User: The target is a DUF4176 domain-containing protein from Clostridia: MFTGVLPIGSVVLLKNSTKKLMIIGFAQVSANDPDKVYDYVGCVFPEGFIGPDQTFLFDSHQVEKIFAVGYQDEEQMSFKTRVDEALAEIRRKESETQNEKE
The starting nanobody, numbered sequentially like the target, is: EVQLQASGGGLVQAGGSLRLSCAASRSFFSGFGMGWYRQAPGKQRELVASITVKGSTDYPDSVKGRFAISRDNAENTVYLQMNSLKPEDTAVYYCNTIYGRAGAFWGQGTQVTVSS

Predicted structure:
Amino acid sequence: MFTGVLPIGSVVLLKNSTKKLMIIGFAQVSANDPDKVYDYVGCVFPEGFIGPDQTFLFDSHQVEKIFAVGYQDEEQMSFKTRVDEALAEIRRKESETQNEKE
Amino acid sequence: EVQLQASGGGLVQAGGSLRLSCAASRSFFSGFGMGWYRQAPGKQRELVASITVKGSTDYPDSVKGRFAISRDNAENTVYLQMNSLKPEDTAVYYCNTIYGRAGAFWGQGTQVTVSS
């Protein structure tokens, strides 16, 4: 089990999909649901970024398989720590909001 | 930059049928689950049919038994067969993947109007 976000450049397969994605970013919202922040932004693999309409937003629990883990170094690990902390805070606030709307 | 265009809408009397189609310009769309959505004036967009890469389909109760989604992966095309149409089905219909998307890439959709 991999703890926290995967590095950019990681190649994954989502549940109910046969097309691989490569992680290119984090912590984005969809225009269709501005209250929902997703863990990842991915582009299609191996094509790469070919336009914003071929980029997908997803969360860690939607990942079925990891084909490759992206490059890791001290700089990337420092950034990952900041992303993991930001997402943890976002998830905490989302939990509070969901309880109030019930 | 919209790569998904729905067509086949029109004016139809209640009880009638329409078949919508949606062509994707990029062949890798066959590797993703797809869906049809609709939006009536003043309402939020809602999913009315979905189909997985393996062909498994799902529908909300409001259209189950009347709507049928299908896909042709060789042509990168998704279809929606709409039968027993009701005035409540009047909306702009859109196709897209079933996953989250960066930005709002819905295209113009196709108008379906069901008269009584």
How does it sit on the target?

Reply: It has no reliably predicted position. All structures and outcomes here are computed, not measured.

User: Does F28H/F32K make it a weaker binder?

Reply: Yes, it is predicted to be weaker. Two CDR1 phenylalanines become more polar, but neither design docks convincingly, so no contacts explain the decline.

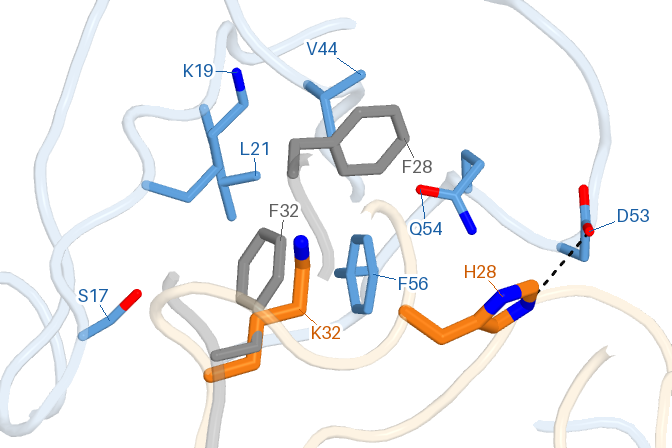
F28H and F32K near target K19, Q54 and F56, with old side chains gray, new ones orange and target residues blue. Only one of the repeated predictions is pictured each time, with dashes for its possible hydrogen bonds; only those that persist from model to model count as bonds in the text.

User: Is F32M/Y99R/R101S likely to make it stickier?

Reply: No, less sticky in the prediction. Two aromatic rings go and a positive charge moves along CDR3, with the binder's placement still uncertain.

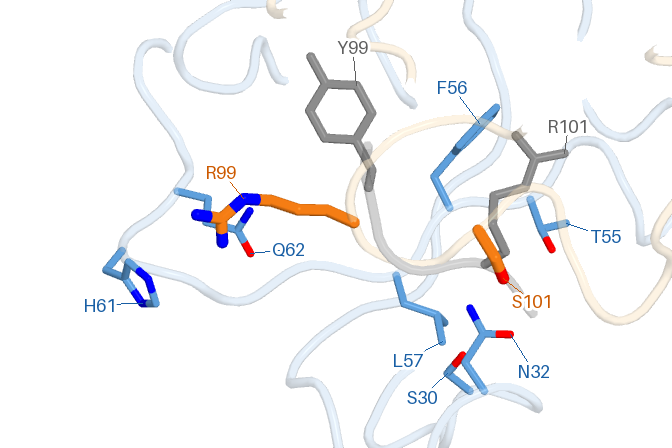
Y99R and R101S near target T55, F56 and L57.

User: Does G31Y/F32Q/A102Q favour binding or disfavour it?

Reply: It is predicted to disfavour it. Two small residues grow and position 32 turns polar, but there is no dependable interface to interpret.

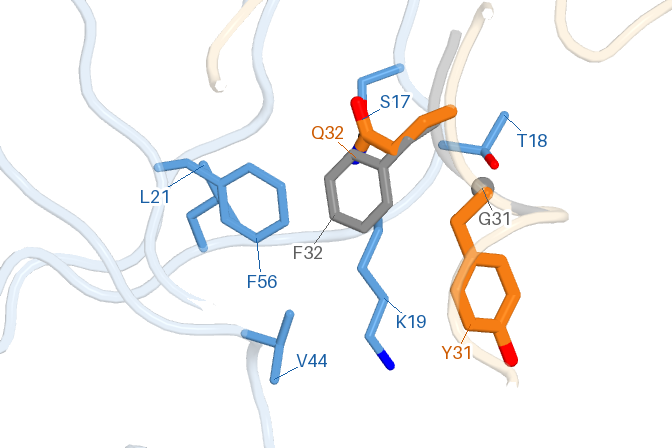
G31Y and F32Q near target S17, T18 and K19.

User: Would V53L/R101H weaken binding?

Reply: Yes, weaker binding is expected. CDR2 gains bulk and CDR3 loses an arginine, again without a settled position to show why that matters.

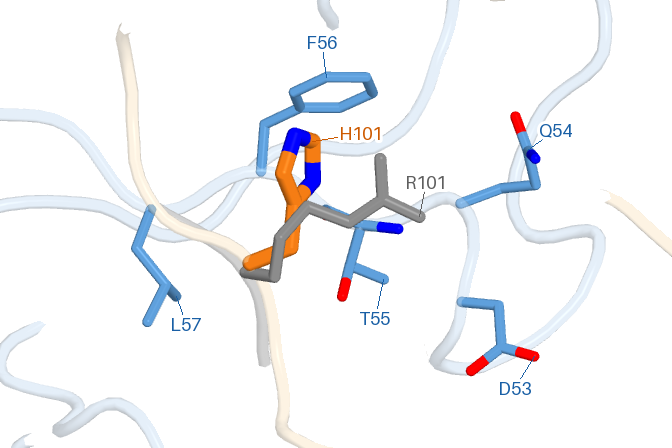
R101H near target D53, T55 and F56.

User: Is F28V/F32I/G103A likely to be stickier?

Reply: No, it is modelled as less sticky. Branched side chains replace two rings and a flexible glycine goes, but the docking stays unresolved.

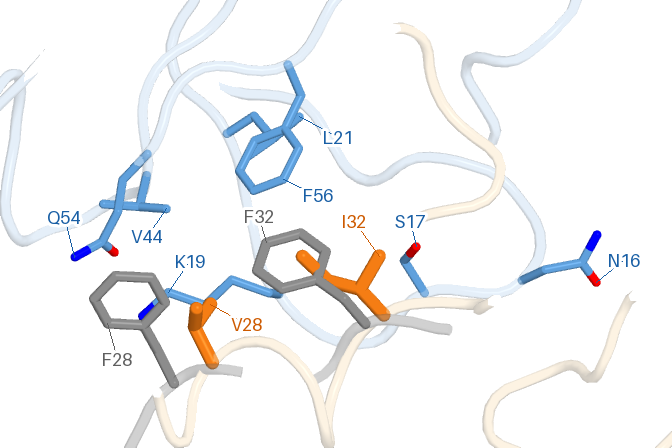
F28V and F32I near target K19, Q54 and F56.

User: Does F29K/V53N/Y99Q help binding or hurt it?

Reply: It hurts predicted binding. All three loops become more polar, with no trustworthy contacts to supply a reason.

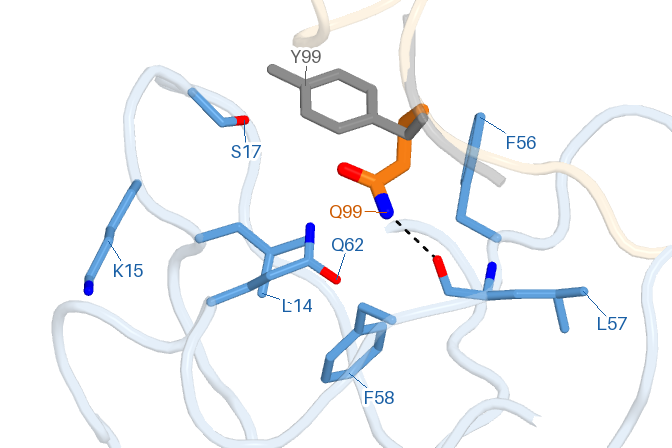
Y99Q near target F56, L57 and Q62.

User: Might D58N/Y99Q/G103Q make a weaker binder?

Reply: Not weaker; predicted to be stronger, in fact, and it becomes the working design. The nanobody now has a defined position. Its Q99 rests against target F56 and hydrogen-bonds to the backbone of L57. Its Q103 meets target A31 and P52, forming backbone hydrogen bonds with P52 and D53.

Binder N58 makes no consistent contact, which suggests CDR3 is responsible. Still, Y99Q also appears in the previous variant, so it does not guarantee a gain.

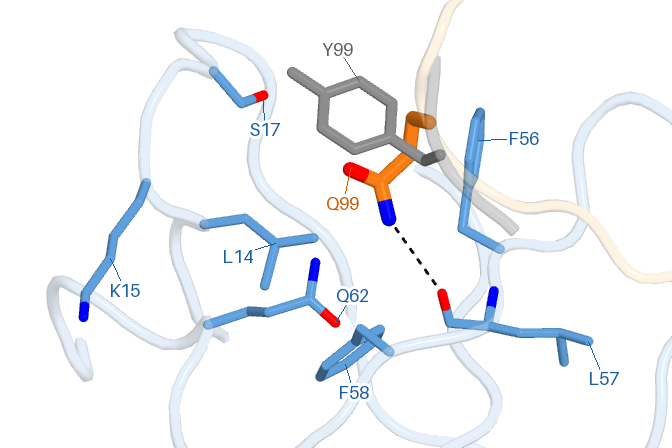
Y99Q near target L14, F56 and L57.

User: Is F32I/R101P likely to make that design stickier?

Reply: No, it is computed to be less sticky, and its placement becomes uncertain. In the working design, F32 lies against target K19 and F56, while R101 touches target T55 and F56 and forms a salt bridge with D53. Losing the ring or the charge could explain the decline, as could proline's constrained backbone.

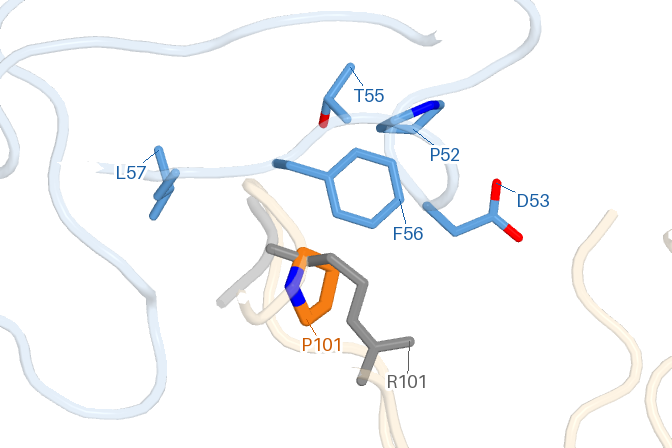
R101P near target D53, T55 and F56.

User: Does G31S/Q103G favour binding or disfavour it?

Reply: It favours predicted binding, and both replacements carry forward. Binder S31 keeps glycine's backbone hydrogen bonds to target S17 and T18, adding a hydrogen bond to T18 and contact with K19. Binder V53 gains a backbone bond to target N16, and binder Q99 reaches target L14 and Q62. These gains may outweigh CDR3's lost contacts around target A31, N32, P52 and D53.

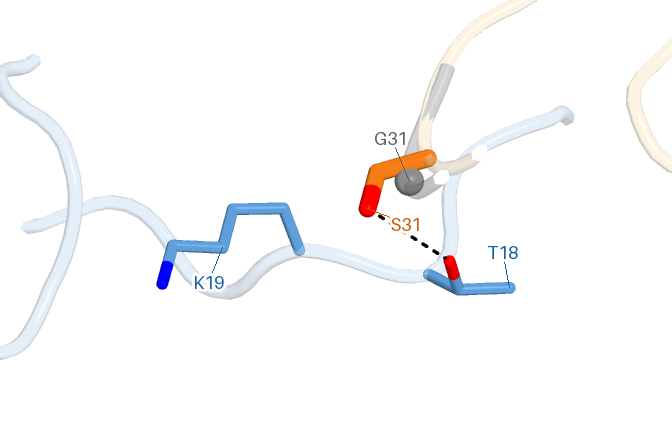
G31S beside target T18 and K19.

User: Can you tell me whether F28Y/S31V/A104V weakens binding?

Reply: Yes, it is predicted to be far weaker. Binder Y28 gains contacts, including a hydrogen bond to target E47, and binder V104 settles against target N32. However, valine at 31 lacks serine's hydroxyl and loses that bond to target T18. The recent gains at target N16, L14 and Q62 vanish too. Extra packing apparently cannot make up for these losses.

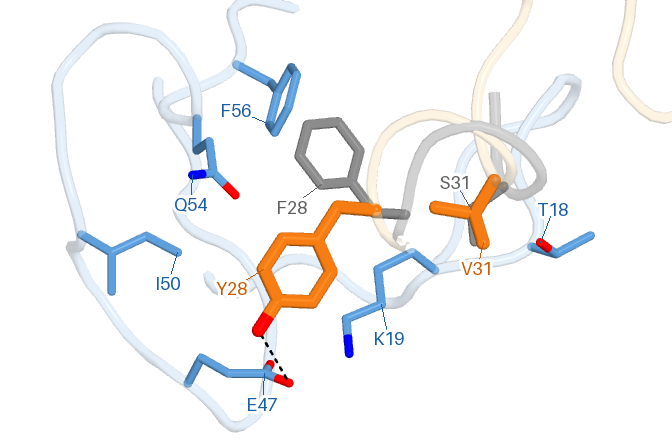
F28Y and S31V near target T18, K19 and E47.

User: Is R26G/G100S/A104P likely to make it stickier?

Reply: No, predicted binding is about unchanged, so the working design stays. Binder S100 keeps its backbone bond to target L57 and adds packing and a hydrogen bond with Y38, while binder P104 meets target A31. Removing binder R26 costs only glancing contacts with target I50 and Q54. The contacts do not explain why no gain follows.

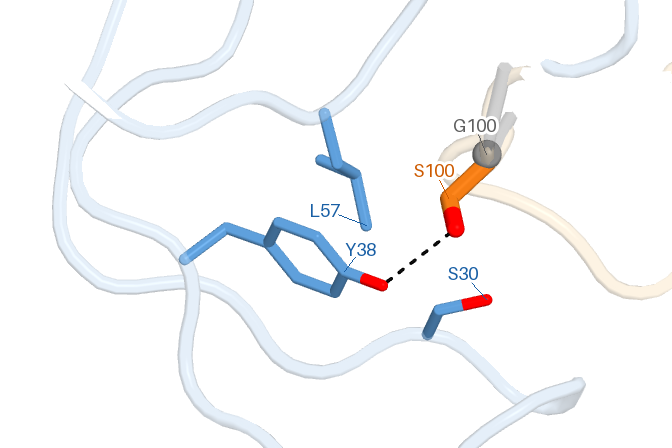
G100S near target S30, Y38 and L57.

User: Does S31G/R101Y/A102R favour binding or disfavour it?

Reply: It strongly disfavours it in the prediction, leaving no reliable docking. The binder gives up the S31 hydroxyl and R101, which hydrogen-bonds to the backbone of target D53 and touches F56. Binder A102 lies against target T55, backbone bonded to backbone, so arginine may be too large there.

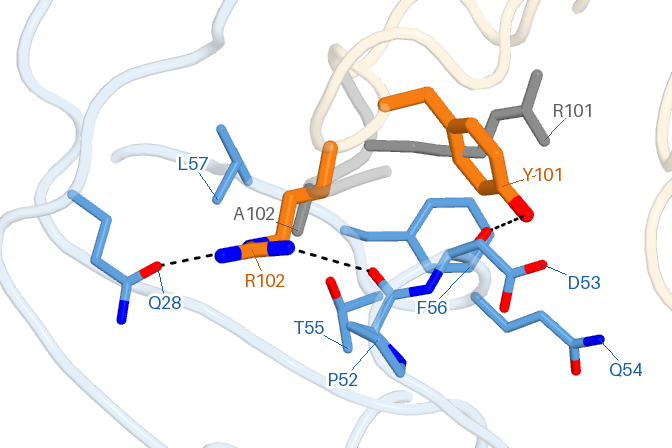
R101Y and A102R near target D53, T55 and F56.

User: Does I98T/G103Q make it a weaker binder?

Reply: Not weaker; it is modelled as stronger and becomes the working design. Binder T98 only grazes target N16. Binder Q103 again nestles against target A31 and P52, and its neighbours A102 and A104 regain backbone bonds to target A31 and N32. In exchange, binder Q99 loses target L14 and Q62, and binder W106 loses its bond to target N32.

Both adding and removing Q103 accompany improvements, so its own contribution is unclear.

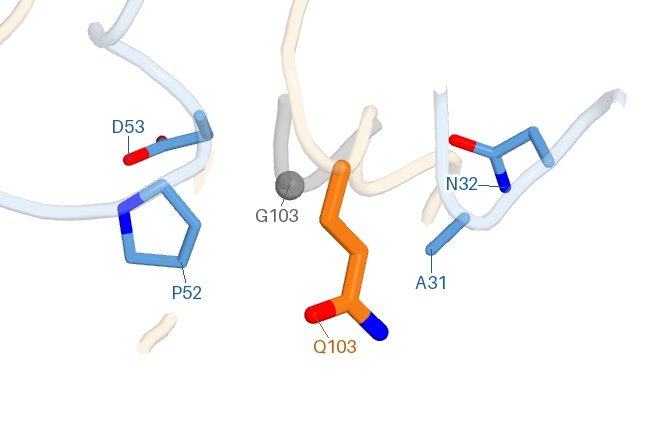
G103Q near target A31, N32 and P52.

User: Is S31E/F32N/T52V likely to be stickier?

Reply: No, it is expected to be far less sticky, with no settled position. In the working design, S31 and F32 fit along target S17 to K19, F32 also touches target F56, and T52 meets target N16. A long, charged glutamate, a missing ring or a lost threonine hydroxyl could each upset that fit.

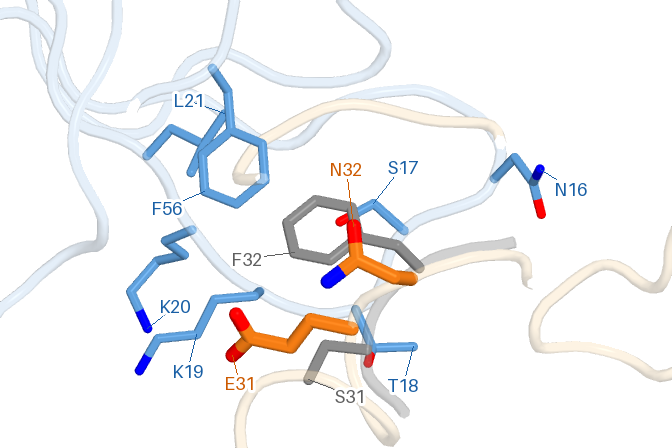
S31E and F32N, overlaid on the working design's pose, near target S17, T18, K19 and F56.

User: Does S27I/V53L help binding or hurt it?

Reply: It hurts predicted binding greatly, and the docking becomes unreliable. Binder S27 has no lasting target contact, whereas V53 fits against target N16, S17 and T18. The longer leucine is therefore the likelier cause, though it is never tried alone.

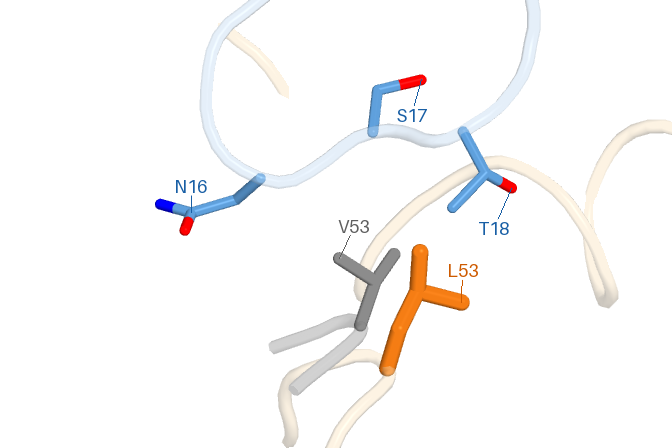
V53L beside target N16, S17 and T18.

User: Would S27T/F32W/G100D weaken binding?

Reply: No, it is predicted to strengthen it, and all three replacements are kept. Binder W32 retains contact with target S17 and F56, and its larger ring reaches hydrophobic L21 in place of K19. Binder D100 keeps the backbone bond to target L57, lies against Y38 and hydrogen-bonds to S30, N32 and Y38, whose donor groups suit a carboxylate.

Bonds to target Q62 and N32 return from binder Q99 and W106, while other CDR3 contacts with target S30 and A31 go. Binder T27 makes no stable contact, so W32 and D100 are the plausible contributors.

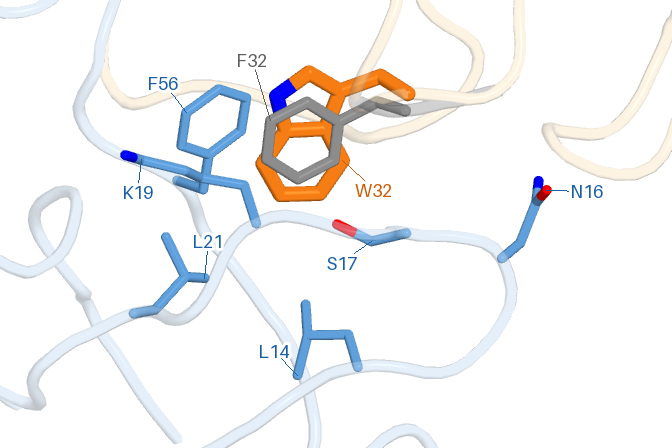
F32W near target S17, L21 and F56.

User: Which design is best overall, and what does this target want?

Reply: That last variant is best, with far stronger predicted binding than the start: EVQLQASGGGLVQAGGSLRLSCAASRTFFSSWGMGWYRQAPGKQRELVASITVKGSTNYPDSVKGRFAISRDNAENTVYLQMNSLKPEDTAVYYCNTTQDRAQAFWGQGTQVTVSS
It carries S27T/G31S/F32W/D58N/I98T/Y99Q/G100D/G103Q.

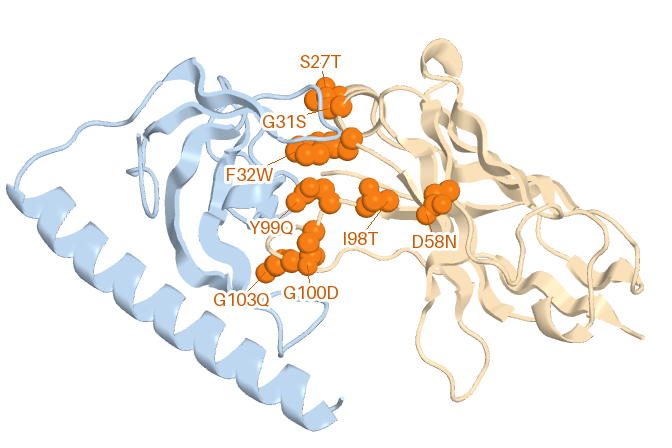
The final complex, with the target pale blue, the binder pale orange and side chains that differ from the start as orange spheres.

Because replacements always come in groups, individual preferences are inferences. Along the target's N16 to K19 loop, the predictions favour a small hydroxyl side chain at binder position 31, threonine at 52 and compact valine at 53. They favour a large aromatic at 32, against target L21 and F56.

In CDR3, they favour glutamine at 99 and aspartate at 100 for hydrogen bonding, arginine at 101 beside target D53 and F56, and small alanine at 102. The backbones of 100 and 102 pair with the target strand at L57 and T55.

They argue against removing the ring at 32, replacing V53 or R101, or adding bulk at 31 or 102. More contacts alone do not ensure stronger predicted binding.